# A nanobody against SWR1-complex protein 7

The starting design was a nanobody (VHH) set against a largely helical surface of SWR1-complex protein 7 from Kluyveromyces lactis. All complexes here were modeled, and the binding outcomes are predictions drawn from them, not measurements.

Target sequence: MSTQNDSIALLLLQITLYHQQELAHADSSLSLDELLVEPIVDNTVVEKFTSHSMVQIYAPELAPLNIRSIKGLISDLFTNTNIQEPKNLITLANHYYSERLNYLQEEKIPELIQQMKDEYRKLAE

Starting design: QLQLVESGGGLVQAGGSMRLSCAASRNIEFMNVGWHRQAPGKQRELVAKIGYLFTIYADSVKGRFTISRDNTKNTVYLQMNSLKVEDTAVYYCAAQEGGSDEPYWGQGTQVTVSS

In silico complex, binder last:
Amino acid sequence: MSTQNDSIALLLLQITLYHQQELAHADSSLSLDELLVEPIVDNTVVEKFTSHSMVQIYAPELAPLNIRSIKGLISDLFTNTNIQEPKNLITLANHYYSERLNYLQEEKIPELIQQMKDEYRKLAE
Amino acid sequence: QLQLVESGGGLVQAGGSMRLSCAASRNIEFMNVGWHRQAPGKQRELVAKIGYLFTIYADSVKGRFTISRDNTKNTVYLQMNSLKVEDTAVYYCAAQEGGSDEPYWGQGTQVTVSS
Repeated sequence: MSTQNDSIALLLLQITLYHQQELAHADSSLSLDELLVEPIVDNTVVEKFTSHSMVQIYAPELAPLNIRSIKGLISDLFTNTNIQEPKNLITLANHYYSERLNYLQEEKIPELIQQMKDEYRKLAE
Repeated sequence: QLQLVESGGGLVQAGGSMRLSCAASRNIEFMNVGWHRQAPGKQRELVAKIGYLFTIYADSVKGRFTISRDNTKNTVYLQMNSLKVEDTAVYYCAAQEGGSDEPYWGQGTQVTVSS
């Protein structure tokens, strides 16, 4: 299901990106530009991701994953996302955000509007 | 060790539909599993691949083919709609662990689309 997988991918990329920003802010020897291409994935990223309510509710199978598995998911996003721009955490996150937005606009919102119309008709009966 | 068994191939008329199955001997939930095809005289090409957080399709099959996964059966499917003669090929299932360069391959199943 593209909407939940895209949302989970976006969450992972956002948590990872934010952590790189924190690392680069705290340590002037770290280059954010380099971290965006080759992020440091540590237990902070893993804990924030696996404990996040979106993971707990919509992808609970990810909650017990260890750091190696989470690194693998991030690596898969770099390897298996086809985009025109050079790949980094920002361009990958923008890609998944755009995919999520397109799904909401083209499919989910029209579906919800139709469901609301159907439910309103039933209540008026 | 992982065994992959493809099924569902055969003869179909252009415009028709067919579903291929790839049954794995163990859990493949977090593996990257895909379909490749090879027509006579051509190089093997990626058709579609599914991982936990991604799904990719070759441009030539976008909108016509759908890859999906049933983890309770350790099976990956390729639903092929609006088939064209150009889709005629041997279709191979491949499964790859993250970070590995060498996938496990199935034996292949023939798909023939007649005009």

Residues are numbered sequentially along each chain, not by an antibody scheme. In the binder's CDR1 loop, F30 lay against target E61, L62 and L65, N32 hydrogen-bonded to target D76, and E29 sat near the like charge of target E61. In CDR2, Y52 rested on target E61 and L62 and hydrogen-bonded to the former, while L53 reached a hydrophobic patch of target I8, A9, L73 and L77. Binder F54 covered target D76 and N80, and binder K49 hydrogen-bonded to that asparagine.

Each mutant was built from and compared with the reference, meaning the best design so far.

## CDR1 and CDR2 along the target helices

The Y52M, F54H mutant was predicted to be a far worse binder than the starting reference. It could not be placed reliably on the target, so its contacts were unknown. Removing two large CDR2 rings, one at target E61 and L62 and one at target D76 and N80, probably cost much of the interface, though their shares could not be separated.

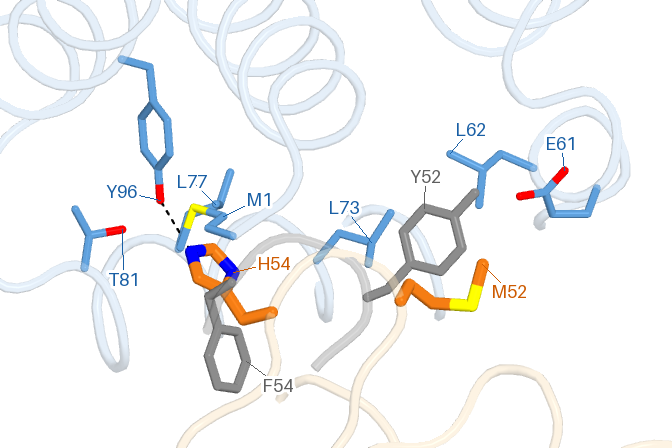
Y52M and F54H, with old side chains in gray, new ones in orange and target residues, including E61, L62 and L77, in blue. Dashes in these pictures mark polar contacts in a single prediction; the description keeps to bonds found in a majority of the models.

The CDR2 swap I56K made no appreciable difference to predicted binding. Lysine only grazed target N80, as isoleucine had. Binder E29 and I50 gained contact with target E61 and M1 respectively, while binder K49 lost its hydrogen bond. The starting design remained the reference.

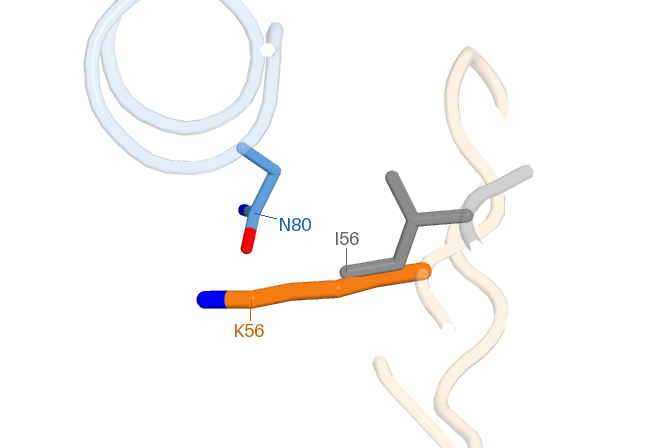
I56K beside target N80.

In the model, N32K with F54Q appeared to leave the nanobody worse at binding. Binder K32 formed a salt bridge with target D76, and Q54 exchanged the ring's packing for hydrogen bonds to target T81 and Y96. The pose shifted, and binder F30 lost target L62. The new polar contacts apparently did not repay the lost packing.

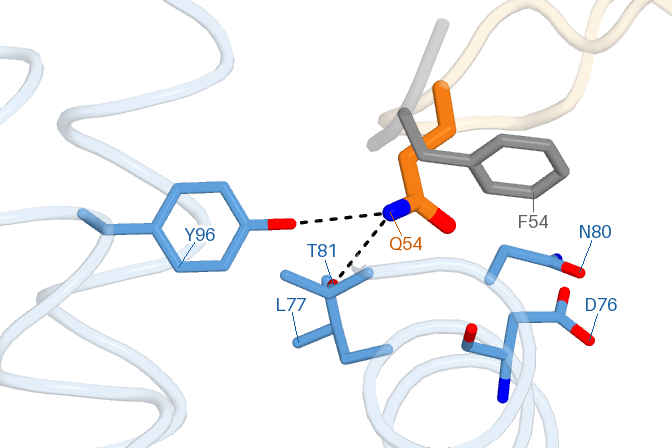
F54Q among target D76, N80, T81 and Y96.

The F30M, Y52T mutant was computed to be a worse binder than the reference. M30 only brushed target L65 and L73, and T52 met target L73 in place of E61 and L62. Both rings had covered those last two residues, so uncovering them was a plausible cause.

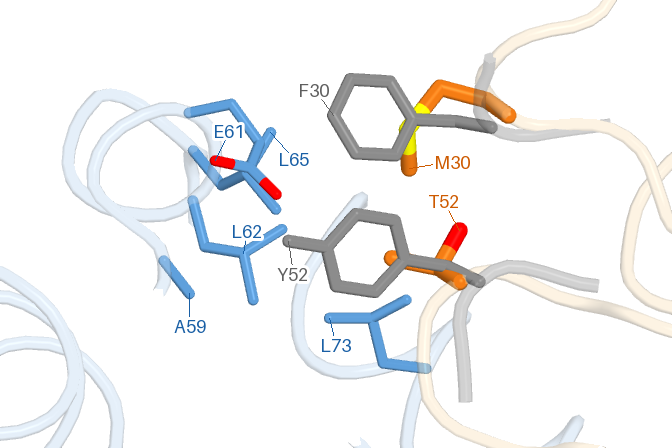
F30M and Y52T near target E61, L62, L65 and L73.

Together, N32V and L53F made the nanobody bind far better in the prediction. F53 kept the leucine's hydrophobic partners, extended to target N5 and L12, and made a backbone hydrogen bond to target Y96. V32 leaned on target D76 instead of hydrogen-bonding to it. The larger ring may have filled the patch more completely, but neither swap was tested alone. Both entered the new reference.

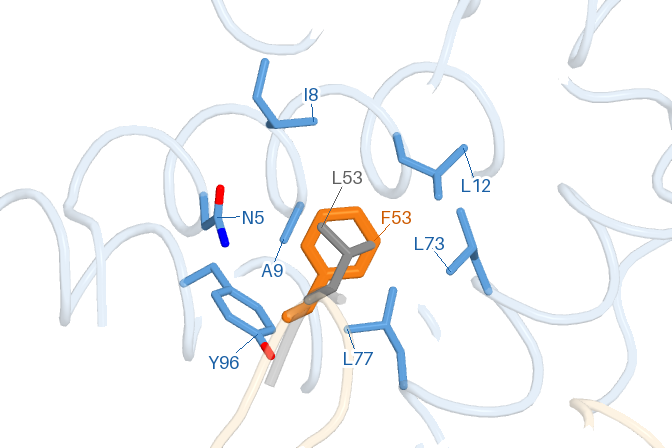
L53F among target N5, I8, A9, L12, L73 and L77.

F30L with I56K appeared to leave the modeled binder far worse at binding, and was dropped. L30 kept target L65 but no longer reached E61 or L62. I56 had by now settled against target N80, whereas K56 only skimmed it and T79. Binder F53 also lost its backbone hydrogen bond. Thinner packing at both swapped sites may have contributed.

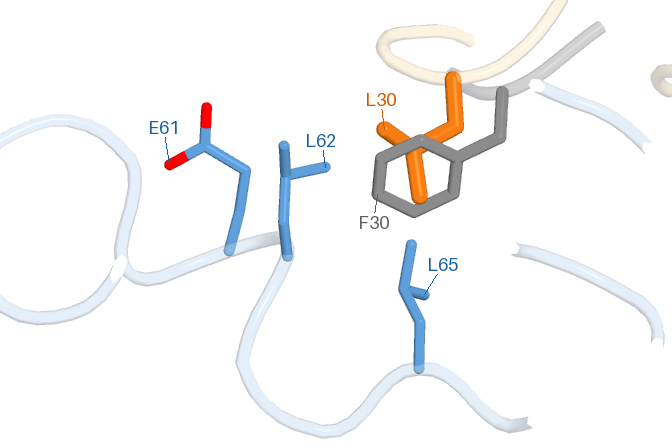
F30L facing target E61, L62 and L65.

The T55I mutant was predicted to be a slightly better binder than the reference. This CDR2 position gave up a backbone hydrogen bond to target N82 and came to rest against target M1, both in loops. Isoleucine suits the nonpolar side chain of methionine, which could explain the small gain. T55I was carried forward with N32V and L53F.

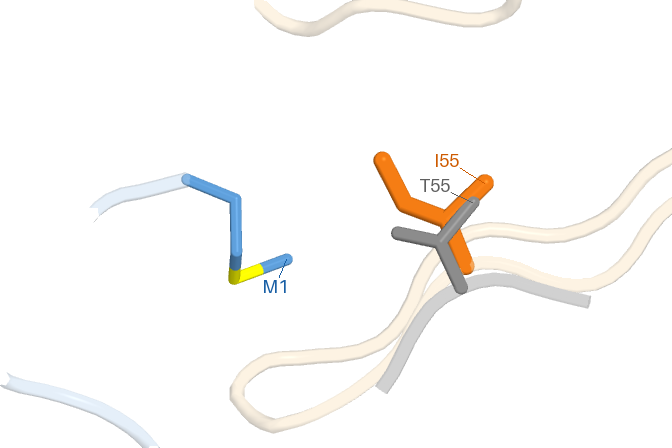
T55I next to target M1.

E29R with Y52F made predicted binding far worse. R29 replaced a like-charge pairing with a salt bridge to target E61. F52 still lay against target E61 and L62, but lacked the hydroxyl that had hydrogen-bonded to the glutamate. That bond may matter more than the salt bridge, or arginine may fit poorly at position 29; the pair could not distinguish these readings.

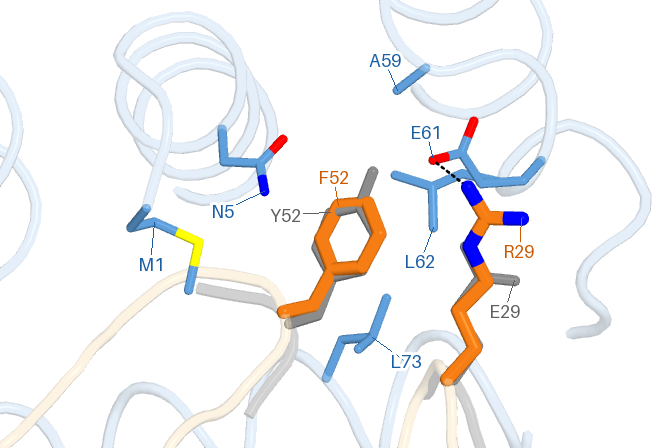
E29R and Y52F around target N5, E61 and L62.

## CDR3 and the edges of the site

In the model, Y52S with the CDR3 swap G99H appeared to leave the nanobody far worse at binding. No dependable pose emerged. Serine is too short to reproduce the tyrosine's reach across target E61 and L62, and histidine adds bulk where glycine had just skirted target S75. Either could have been responsible.

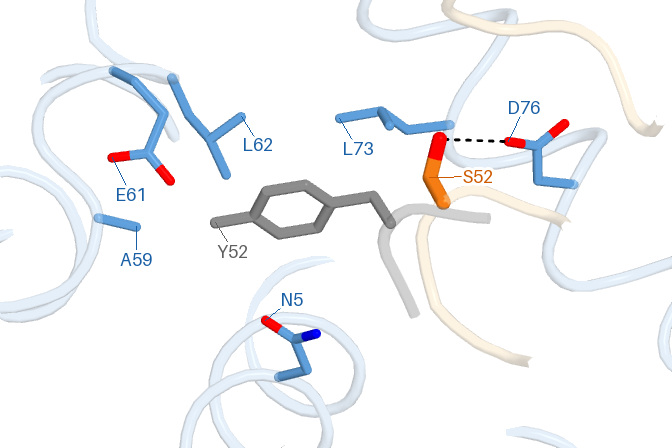
Y52S with target N5, E61, L62 and L73.

The I56K, D101E mutant was computed to be a worse binder than the reference. K56 stayed against target N80 and added hydrogen bonds to its backbone and to target N82, but binder F54 came away from target D76. Position 101 in CDR3 had no lasting target contact with either side chain.

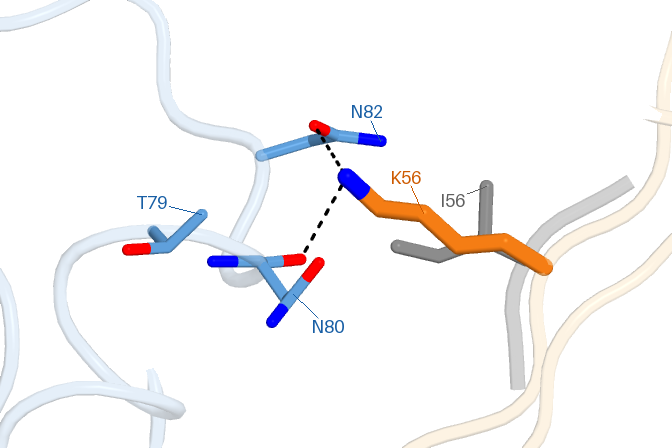
I56K beside target T79, N80 and N82.

I56K alone made this reference bind worse in the prediction. K56 made only glancing contact with target N80 and N82, and binder F54 again lost target D76. The lysine could therefore account for the preceding loss without D101E. It may have been harmless in the starting design because isoleucine then had little packing to lose.

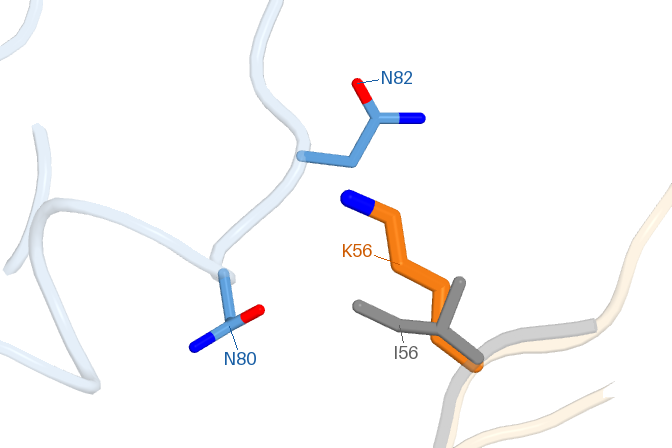
I56K near target N80 and N82.

G99S appeared to leave the modeled binder far worse at binding. Serine, like glycine, hardly met target S75, yet the pose moved. Binder Y52 lost its packing with target E61 and its backbone bond to target N5, and both Y52 and F53 formed backbone bonds to target D76. The local contact did not explain this; CDR3 may need glycine's small size or backbone freedom here.

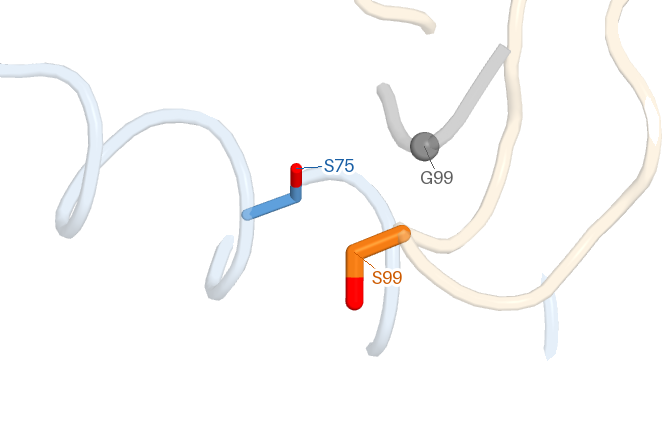
G99S next to target S75.

The E29R, G51K mutant was predicted to be a far worse binder than the reference. In CDR2, G51 had only grazed target M1, whereas K51 formed a salt bridge with target D76. In the shifted pose, R29 had no steady partner and binder F30 left target L62 and L65. The new charge pair seemed to come at the expense of hydrophobic contact.

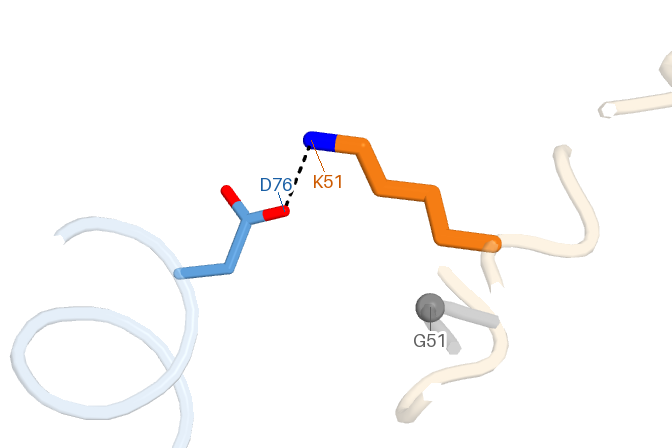
G51K beside target D76.

Combining I56K with Q96R made computed binding worse. In CDR3, Q96 had made no consistent target contact, while R96 formed a salt bridge with target D76. K56 exchanged packing against target N80 for a hydrogen bond to target N82, and binder V32 and F54 both lost target D76. Since I56K was unfavorable alone on this reference, the loss could not be pinned on arginine.

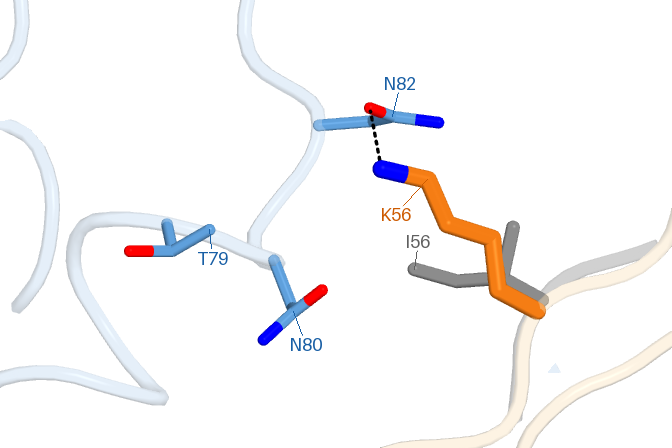
I56K with target T79, N80 and N82.

In the model, F30L with G98A appeared to leave the nanobody no better or worse at binding, so the reference stood. L30 again retained only target L65. In CDR3, A98 turned glycine's faint contacts into packing against target G72 and L73, and the backbone of binder G99 hydrogen-bonded to target G72 and D76. A gain in CDR3 may have offset a loss in CDR1.

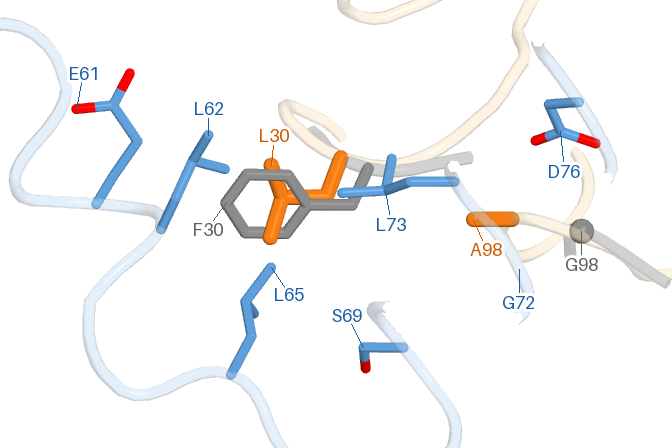
F30L and G98A with target E61, L62, L65, G72 and L73.

The E29I mutant was predicted to be a worse binder than the reference. It removed the negative charge near target E61, but isoleucine scarcely reached that residue, and binder V32 lost target D76. Relieving repulsion would ordinarily help, and the contacts did not clearly explain the result.

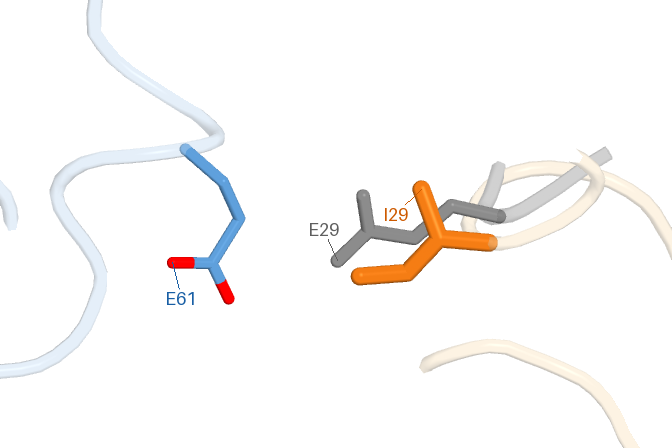
E29I near target E61.

Q96R with G98A made the nanobody bind better in the prediction. R96 again supplied the salt bridge to target D76 that glutamine could not, and A98 nestled against target G72 and L73. Target D76 also gained a hydrogen bond from the binder's G99 backbone while losing contact with binder V32. Earlier pairings with I56K and F30L may have masked a benefit, though neither CDR3 swap was isolated. Both joined the reference.

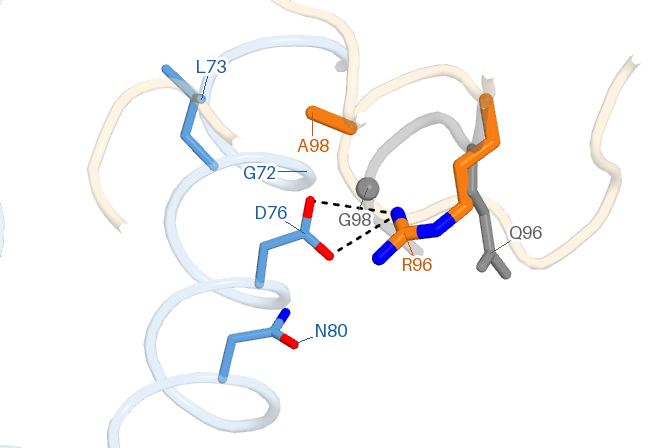
Q96R and G98A facing target G72, L73, D76 and N80.

F53L with R96Y appeared to leave the modeled binder far worse at binding. L53 kept target I8, A9 and L77 but lost L12 and L73. The binder's new Y96 found no steady partner in place of the salt bridge to target D76. Both losses probably counted, and neither swap was kept.

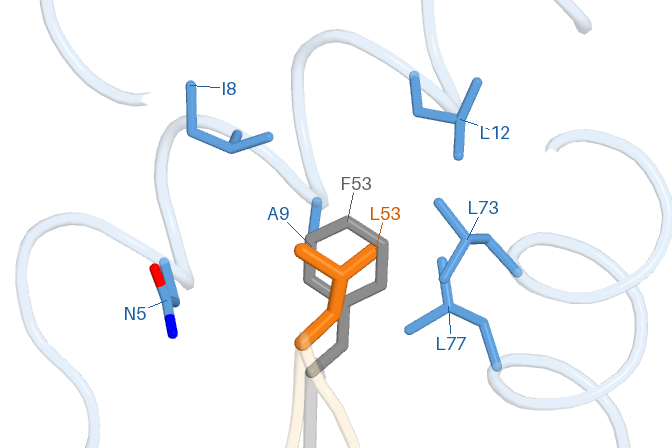
F53L among target I8, A9, L12, L73 and L77.

## The whole interface

The best design overall carried N32V, L53F, T55I, Q96R and G98A. It was predicted to bind far better than the start, with a confidently modeled interface.

Final design: QLQLVESGGGLVQAGGSMRLSCAASRNIEFMVVGWHRQAPGKQRELVAKIGYFFIIYADSVKGRFTISRDNTKNTVYLQMNSLKVEDTAVYYCAAREAGSDEPYWGQGTQVTVSS

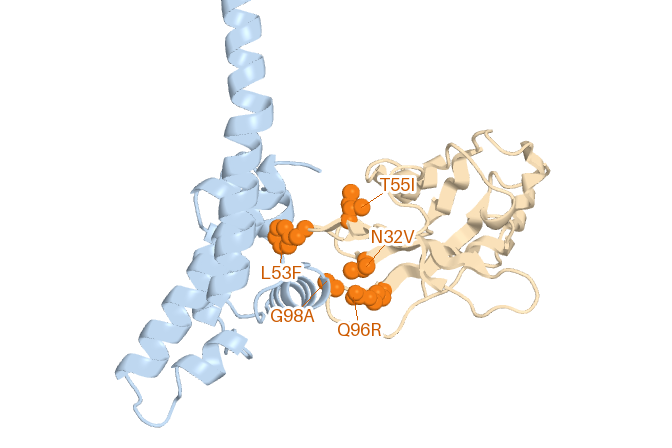
The final complex, with the target in pale blue, the binder in pale orange and side chains that differ from the start as orange spheres.

The predictions favor an aromatic core on the binder. F53 fills the patch of target I8, A9, L12, L73 and L77. F30 and Y52 cover target E61 and L62, with the tyrosine also hydrogen-bonding to E61, and F54 lies over target D76 and N80. These rings were only changed in double mutants, so their individual importance is inferred.

Around that core, the models favor nonpolar side chains at binder positions 55, beside target M1, and 56. In CDR3 they favor arginine at 96 for target D76 together with a small alanine at 98 against target G72 and L73, and glycine at 99, whose backbone bonds to that helix. Binder V32 arrived with F53 but ended without its target contact, so its own value is uncertain.

The predictions argue against shrinking the core rings, adding a side chain at binder position 99, placing lysine at 56, or replacing binder E29 merely because it sits near a like charge. New salt bridges were not enough by themselves: the one that was retained came in a design that also kept the aromatic packing and the pose.